The target is the bacterial large ribosomal subunit protein bL28: MSKCEITGKGPVVKNLVSHSNIKTKSTAQPNVQKKRIFSRVLNSMVRLQIATSAIRDMEHVGGFDSYILNSDDAKMSKRALAVKARIRKKMSTVKK

The starting nanobody, numbered sequentially along its chain, is: QVQLVESGGGSVQAGGSLRLSCAASGSILSILYVGWFRQAPGKEREGVAALAWRLGDTYYADSVKGRFTVSLDNAKNTVYLQMNSLKPEDTALYYCAATLNFVNHVFDPNYYSYWGQGTQVTVSA

Here is the predicted structure of the unmutated complex.
Amino acid sequence: MSKCEITGKGPVVKNLVSHSNIKTKSTAQPNVQKKRIFSRVLNSMVRLQIATSAIRDMEHVGGFDSYILNSDDAKMSKRALAVKARIRKKMSTVKK
Amino acid sequence: QVQLVESGGGSVQAGGSLRLSCAASGSILSILYVGWFRQAPGKEREGVAALAWRLGDTYYADSVKGRFTVSLDNAKNTVYLQMNSLKPEDTALYYCAATLNFVNHVFDPNYYSYWGQGTQVTVSA
């Protein structure tokens, strides 16, 4: 199932109403791609399945690290949560 | 683009208290660390206190630990430096600074790209 690992966006079910009032279901797919994304905090690439809208949003807020740190944990996949945890751990290693 | 505006500086007698404010605006969601730095005449700029904006972790120079407290008001996007038990040695121009990147040393001013104008703190004996 193609689903954005950060925002949780995935296929939606639409109801199409015909002349006879019989509903038909269709699926609208978000544009979700597997991407290698550079984390400046981790100094490495991470691989996540990401909606193109999320890619635009992270460019707007100044990059992947700030974006994922501000994202809602409840909508994130286990893999995305693990990446967020790695970023948080690395940030906690900063020296005085 | 991040803008930082300090306020709250002034003159106080030794043993007194002041609270500095650093109001942040612009691309604040991109901020990873905010640091307070100070520079006295004839001395190099030194880090005093810092805060990891997204994590809440705080860091203090040994010379101010236990006397100064850095905090964040998320609703106002403002970082505070509460300075208690002030000493004449705390006299300096105080700056807040922000960085959008991970830093290896939170008190290295070279990691900070955005700086406020500075606010003077003067502590008389």

Every structure and binding outcome here comes from computational prediction, and none has been measured.

Does the Leu32Phe mutant bind the target more tightly than the starting nanobody does? Yes, it is predicted to. Leu32, in CDR1, rests on the target's Met91, whereas Phe32 lies against Arg40 and Val41 in a target loop. The binder's Ser30 gains a backbone hydrogen bond to Arg40, although its Tyr33 loses its hold on Met91. The broad ring probably covers this loop better than leucine can. This mutant becomes the working design.

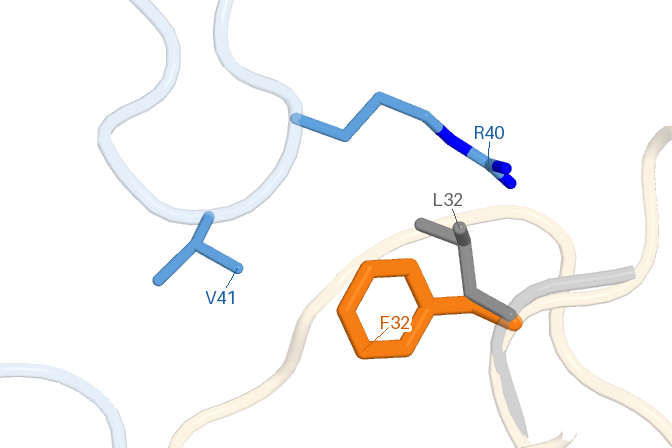
Leu32Phe beside the target's Arg40 and Val41, with the old side chain gray, the new one orange and target residues blue. Each close-up shows one of several predicted models, with close polar atoms joined by dashes; the discussion ignores those that don't recur across predictions.

Is Phe32Gln/Tyr33Trp/Val106Tyr likely to hurt the interaction? Yes, the prediction is much worse. The mutant cannot be placed reliably on the target, so its contacts are unknown. It gives up the ring lying on the target's Arg40 and Val41, and enlarges both Tyr33 and CDR3's Val106, which sit by the target's Val94. Any of the three substitutions could be responsible.

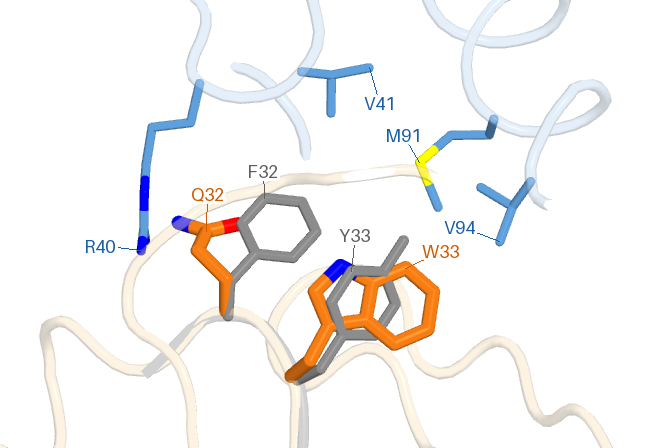
Phe32Gln and Tyr33Trp overlaid on the earlier pose, with the target's Arg40, Val41, Met91 and Val94.

In which direction does Leu100Gly push binding? Downward, in the prediction. This CDR3 residue hydrogen-bonds to the target's Arg40 through its backbone, and glycine keeps that bond. Elsewhere, the binder's Ser30 loses its bond to Arg40 and its Leu55 leaves the target's Ser66, while other contacts form. Perhaps the leucine side chain braces the binding loops, which flexible glycine cannot do.

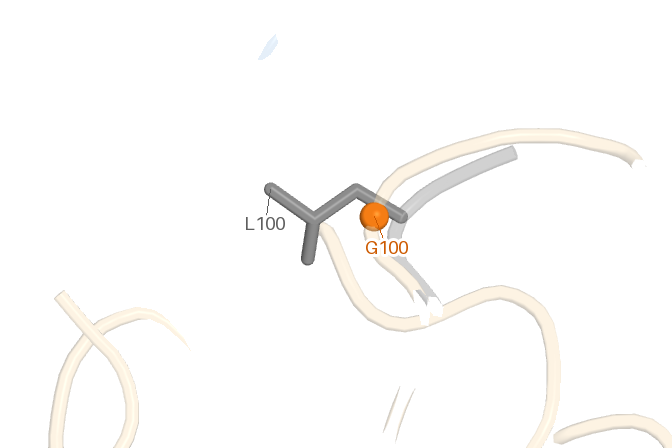
Leu100Gly, with no target residue near enough to be drawn.

What should Ser30Pro do to complex formation? It is predicted to leave it about the same. Both serine and proline at this CDR1 position make a backbone hydrogen bond to the target's Arg40, so the hydroxyl seems dispensable in this pose. The working design keeps its serine.

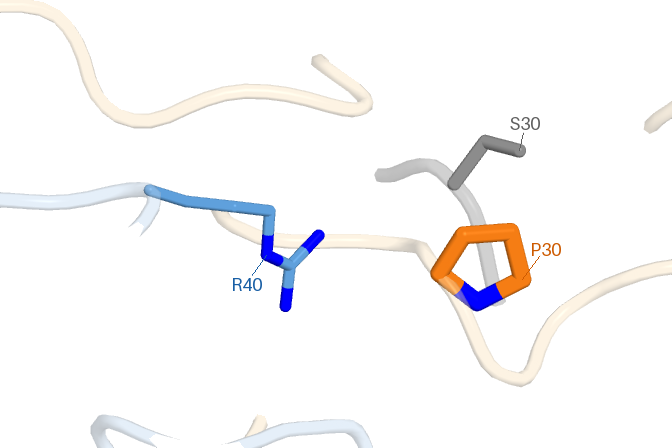
Ser30Pro next to the target's Arg40.

Does His105Asp/Val106Gly/Phe107Tyr bind more tightly than the working design? No, it is predicted to bind far less tightly, and its position on the target is uncertain. These CDR3 residues normally follow the target's C-terminal tail: His105 grazes Lys95, Val106 touches Val94 and pairs its backbone with Lys95, and Phe107 rests on Lys96. Glycine may loosen that stretch, but the three effects cannot be separated.

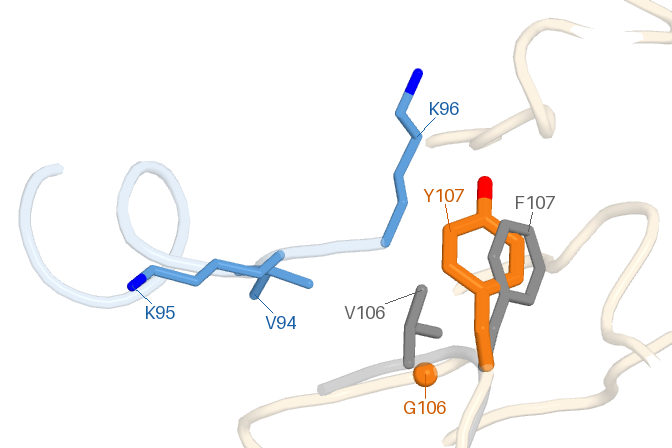
Val106Gly and Phe107Tyr overlaid on the earlier pose, with the target's Val94, Lys95 and Lys96.

Would Ile31Trp/Asn104Glu/Val106Tyr harm the interaction? Yes, severely, according to the prediction, which yields no dependable arrangement of the complex. Ile31 in CDR1 only brushes the target's Arg40, but Asn104 and Val106 both form backbone hydrogen bonds with its Lys95. Crowding from the two large rings could disturb this fit, and offering a glutamate to the lysine-rich tail does not rescue it.

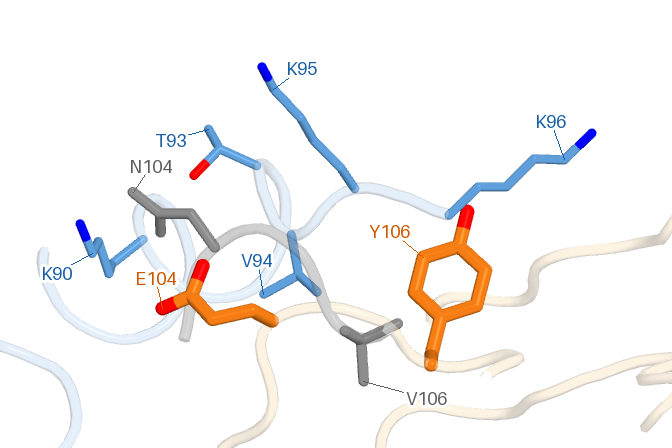
Asn104Glu and Val106Tyr near the target's Lys90, Val94, Lys95 and Lys96.

Which way does Asn104Lys/Phe107Trp move binding? Predicted binding goes down. Lys104 preserves the backbone bond to the target's Lys95, and Trp107 still lies on Lys96, so the contacts do not explain the decline. Adding positive charge near the target's lysines is one possible cost, and the bulk of tryptophan is another.

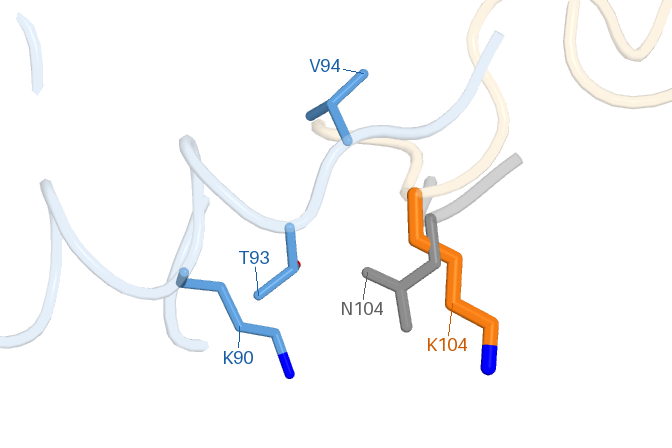
Asn104Lys with the target's Lys90, Thr93 and Val94.

How does Ile31Tyr/Phe32His/Arg54Tyr affect complex formation? It is predicted to be strongly disfavoured, with no trustworthy placement of the binder. In the working design, Ile31 and Phe32 face the target's Arg40, and CDR2's Arg54 makes a backbone hydrogen bond to Ser66. Histidine keeps a ring at position 32, but a smaller, more polar one, which may suit the target's Val41 poorly. The two tyrosines could equally be at fault.

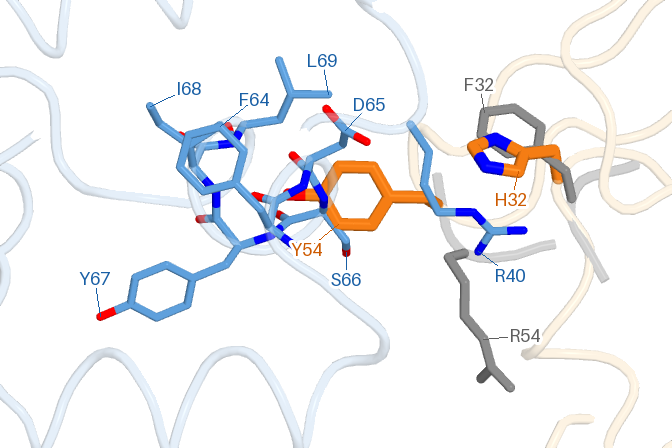
Arg54Tyr and Phe32His overlaid on the earlier pose, with target residues including Arg40, Asp65, Ser66 and Leu69.

Does Arg54Lys/Leu55Ile/Tyr59Asn grip the target more tightly than the working design? Yes, the prediction improves. With these CDR2 substitutions the binder shifts on the target's helices. Lys54 lies against Ser66 and Leu69 and hydrogen-bonds to Asn70 and, through backbone, to Arg88. Position 55 moves from Asp65, Ser66, Leu69 and Met91 to Arg88, Met91 and Ser92, while Asn59 gives up most of the tyrosine's contact with Val94.

Several contacts with the target's Arg40 disappear, but the binder's Ser30 now bonds to the backbone of Val61, its Asp57 bonds to Ser92, and its Tyr33 meets Val94. The gain plausibly comes from this reseating as a whole. All three substitutions enter the working design.

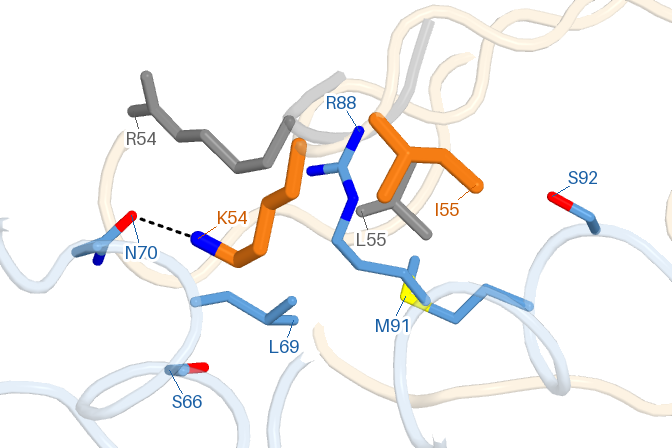
Leu55Ile and Arg54Lys among the target's Ser66, Leu69, Asn70, Arg88, Met91 and Ser92.

Is Ile55Tyr likely to weaken the interaction? Yes, it is expected to. Isoleucine fits against the target's Arg88, Met91 and Ser92. Tyrosine reaches across to Ser66 and Leu69, hydrogen-bonding to Ser66, and the binder's Asp57 gains a salt bridge with Arg88. However, Ser30 loses its bond to the target's Val61 and Tyr33 leaves Val94. The larger ring seems to win local contacts at the expense of CDR1's fit.

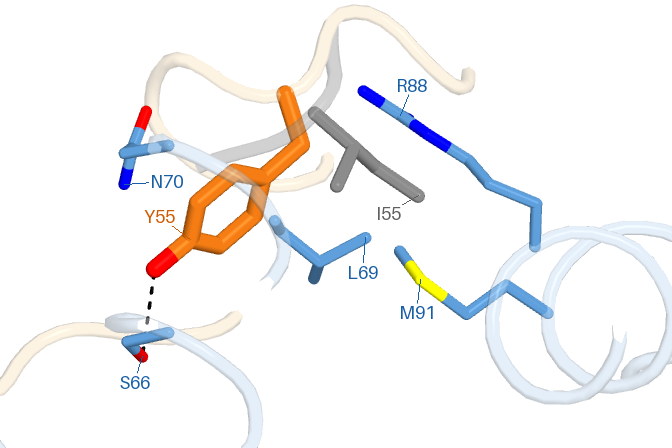
Ile55Tyr with the target's Ser66, Leu69, Asn70, Arg88 and Met91.

Where does Phe102Leu/Phe107Asp take binding? Steeply downward, in a prediction that leaves the binder's placement in doubt. Phe102 in CDR3 spans the target's Val41, Lys90 and Met91, and Phe107 covers Lys96. Leucine may be too small to bridge that patch. Aspartate complements a lysine's charge but offers little surface to its hydrocarbon stem, so either substitution could matter.

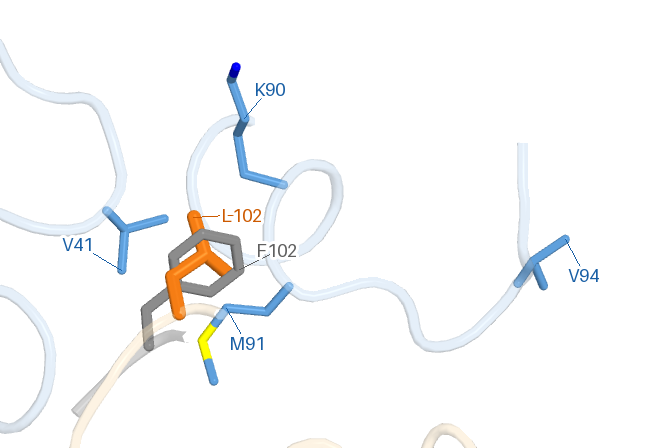
Phe102Leu with the target's Val41, Lys90, Met91 and Val94.

What is the effect of Asn59Pro/Asn104Met/Val106Phe on complex formation? It is predicted to be heavily disfavoured, and no clear binding arrangement emerges. Asn59 has only glancing contact with the target's Val94 and Lys96, though proline could distort the binder's strand there. The other two substitutions enlarge the residues paired with the target's Lys95, where phenylalanine may not fit in place of valine.

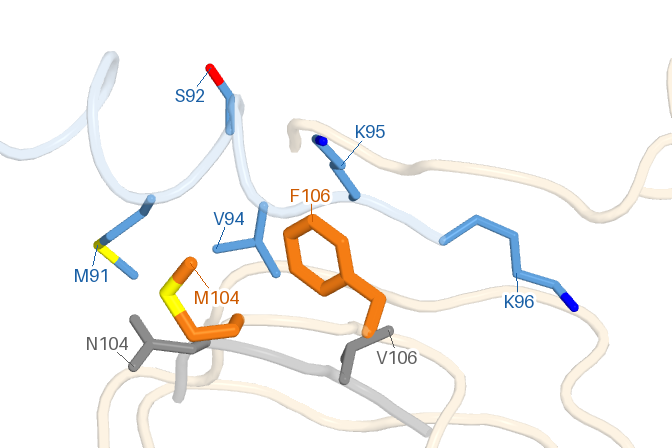
Val106Phe and Asn104Met beside the target's Met91, Ser92, Val94, Lys95 and Lys96.

Does Asp57Glu/Phe102Asn bind more tightly than the working design? No, predicted binding is far weaker, and the new contacts cannot be read with confidence. Glutamate lengthens the side chain that bonds to the target's Ser92, while asparagine puts a small polar group where a ring lay on Val41, Lys90 and Met91. Both mutants lacking Phe102 fare badly, suggesting that the ring matters, though each carries a second substitution.

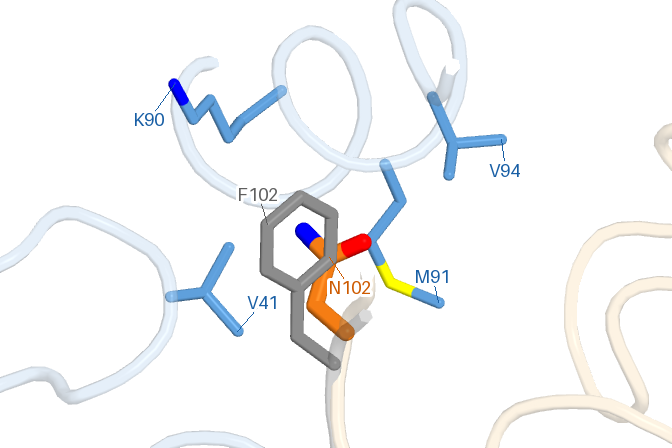
Phe102Asn overlaid on the earlier pose, with the target's Val41, Lys90, Met91 and Val94.

Might Asn104Gly/Phe107Gly hurt the interaction? Yes, it likely does. Gly104 retains the backbone bond to the target's Lys95, but Gly107 hardly reaches Lys96, and the binder's framework residue Tyr60 loses its backbone bond to that lysine. Lost packing and a floppier CDR3 are both reasonable explanations.

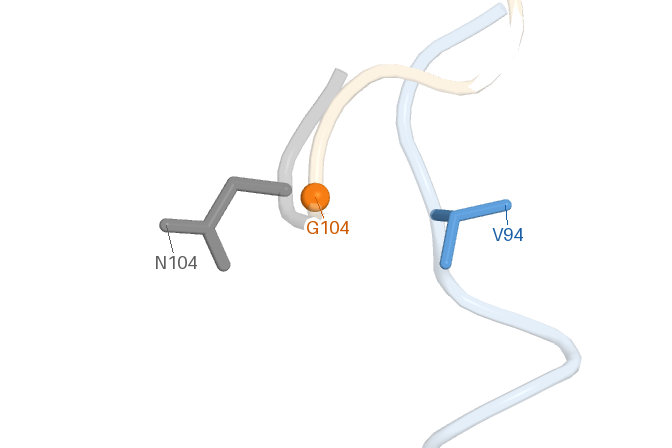
Asn104Gly near the target's Val94.

In which direction does Asn59Trp/Val106Glu push binding? Sharply downward, the prediction says. Trp59 adds packing on the target's Ser92 and Val94, and Glu106 still touches Val94, but the backbone pairing with Lys95 is gone. The target's Lys96 also loses its contacts with the binder's Tyr60 and Phe107, and its salt bridge with Asp62. The extra aromatic surface apparently cannot make up for releasing the tail.

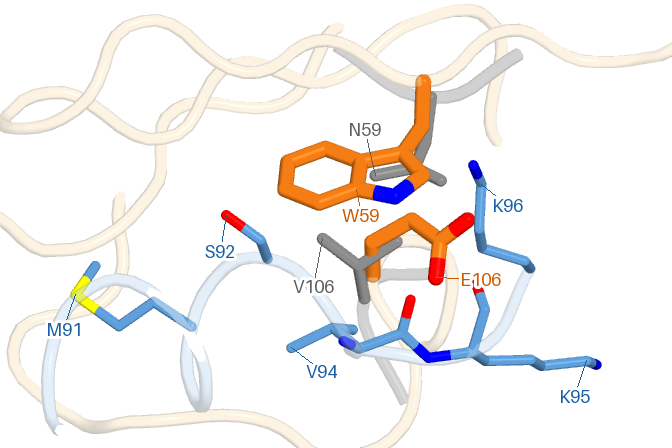
Val106Glu and Asn59Trp with the target's Met91, Ser92, Val94, Lys95 and Lys96.

What should we expect of Phe32Val/Asp57Pro for complex formation? It is predicted to be greatly disfavoured. In the working design, Phe32 now nestles among the target's Val41, Asp65, Leu69 and Met91, whereas Val32 reaches only Arg40. Pro57 forfeits the hydrogen bond to Ser92, and the binder's Ser30 loses its bond to Val61. Valine probably leaves the ring's site underfilled, and proline may also strain CDR2.

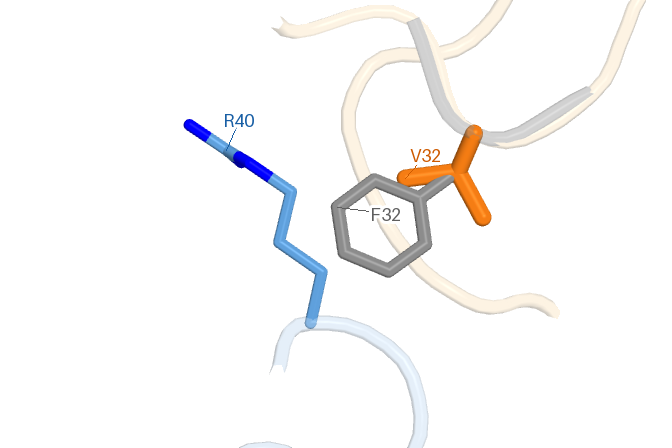
Phe32Val beside the target's Arg40.

Does Asp57Ser/Phe107Leu hold the target more tightly than the working design? Yes, it is predicted to bind more tightly. Ser57 stays against the target's Ser92 without aspartate's hydrogen bond. Leu107 keeps the packing on Lys96 and adds a backbone-to-backbone bond with it. The binder's Tyr33 gains contact with Met91 and its Asn59 with Lys96, while Lys54 leaves Ser66 and Leu69 and Asn104 releases Lys95. Leucine may let the tail's end settle closer, though the credit belongs to the pair. Both substitutions join the working design.

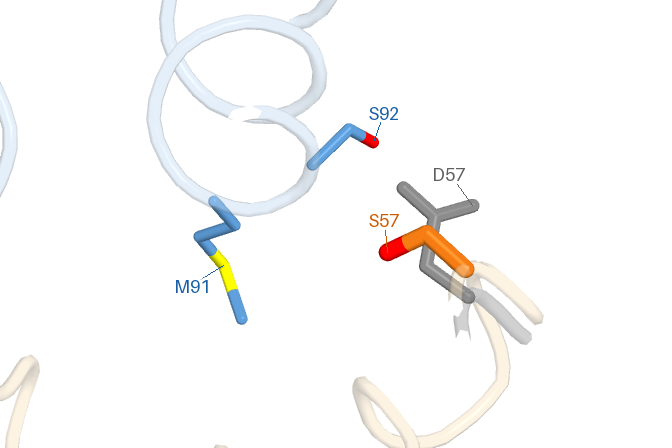
Asp57Ser with the target's Met91 and Ser92.

Is Ser30Leu/Val106Asp likely to damage the interaction? Yes, the predicted loss is large. Leu30 touches the target's Val61 but cannot make serine's hydrogen bond to its backbone, and the binder's Leu29 loses its packing there. Asp106 keeps valine's contacts with Val94 and Lys95, so any cost is less visible, perhaps that of holding a charge against nonpolar Val94.

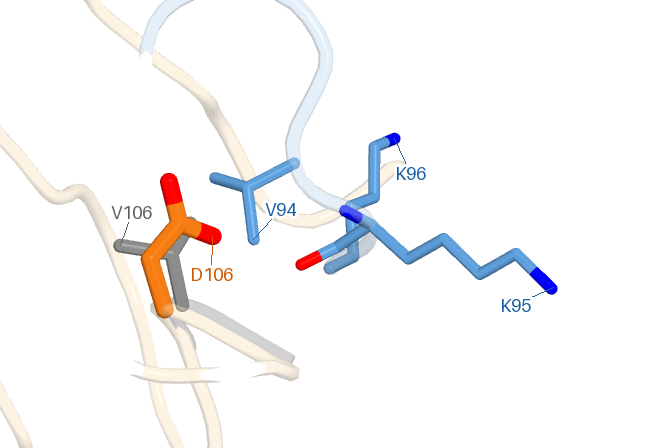
Val106Asp with the target's Val94, Lys95 and Lys96.

Which way does Tyr33Val send binding? Far downward, by prediction. Tyr33 hydrogen-bonds to the backbone of the target's Met91 and lies against Met91 and Val94, while valine makes no lasting contact with the target. The binder's Ser57 also leaves Ser92. Since this substitution stands alone, it is good evidence that the tyrosine matters, probably through both its ring and its hydroxyl.

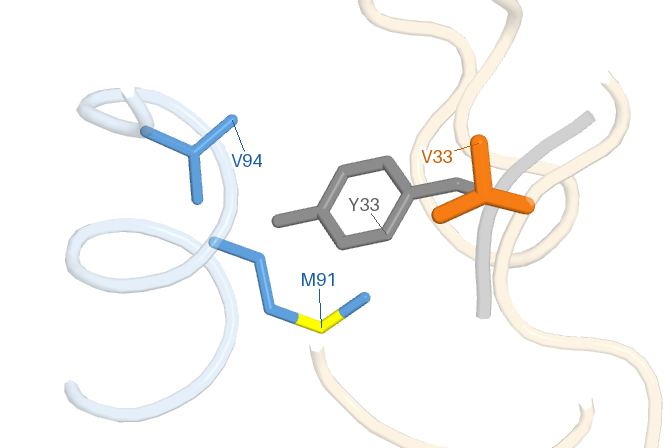
Tyr33Val with the target's Met91 and Val94.

The best design overall is therefore Leu32Phe/Arg54Lys/Leu55Ile/Asp57Ser/Tyr59Asn/Phe107Leu, which is predicted to bind far better than the starting nanobody, with a confidently modelled interface.

Its sequence is: QVQLVESGGGSVQAGGSLRLSCAASGSILSIFYVGWFRQAPGKEREGVAALAWKIGSTNYADSVKGRFTVSLDNAKNTVYLQMNSLKPEDTALYYCAATLNFVNHVLDPNYYSYWGQGTQVTVSA

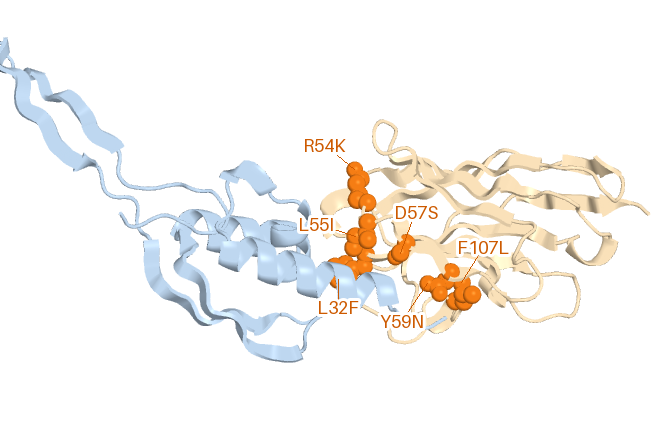
The final complex, with the target pale blue, the binder pale orange and the side chains that differ from the start as orange spheres.

What, then, does this target want from a binder? The predictions favor aromatic side chains around its Met91: Phe32 also reaching Val41 and Asp65, Tyr33 adding a hydrogen bond and covering Val94, and Phe102 spanning Val41, Lys90 and Val94. Beside them, they favor a compact hydrophobic residue at binder position 55, against Arg88 and Met91, and a small serine at 57, against Ser92. The binder's Leu29 and Ser30 hold the target's Val61 through packing and a hydrogen bond.

Along the target's tail, the predictions favor backbone pairing supported by modest nonpolar side chains, with Val106 on Val94 and Lys95, and Leu107 on Lys96. The binder's Tyr60 and Asp62 secure that terminal lysine with a backbone bond and a salt bridge.

They argue against shrinking the three aromatics, putting tyrosine at 55 or glycine at 100, and replacing Val106. Mutants that add acidic residues to CDR3 also fare badly, despite the target's nearby lysines. Of these warnings, only those for positions 33, 55 and 100 rest on single substitutions, and the others are inferred from combinations.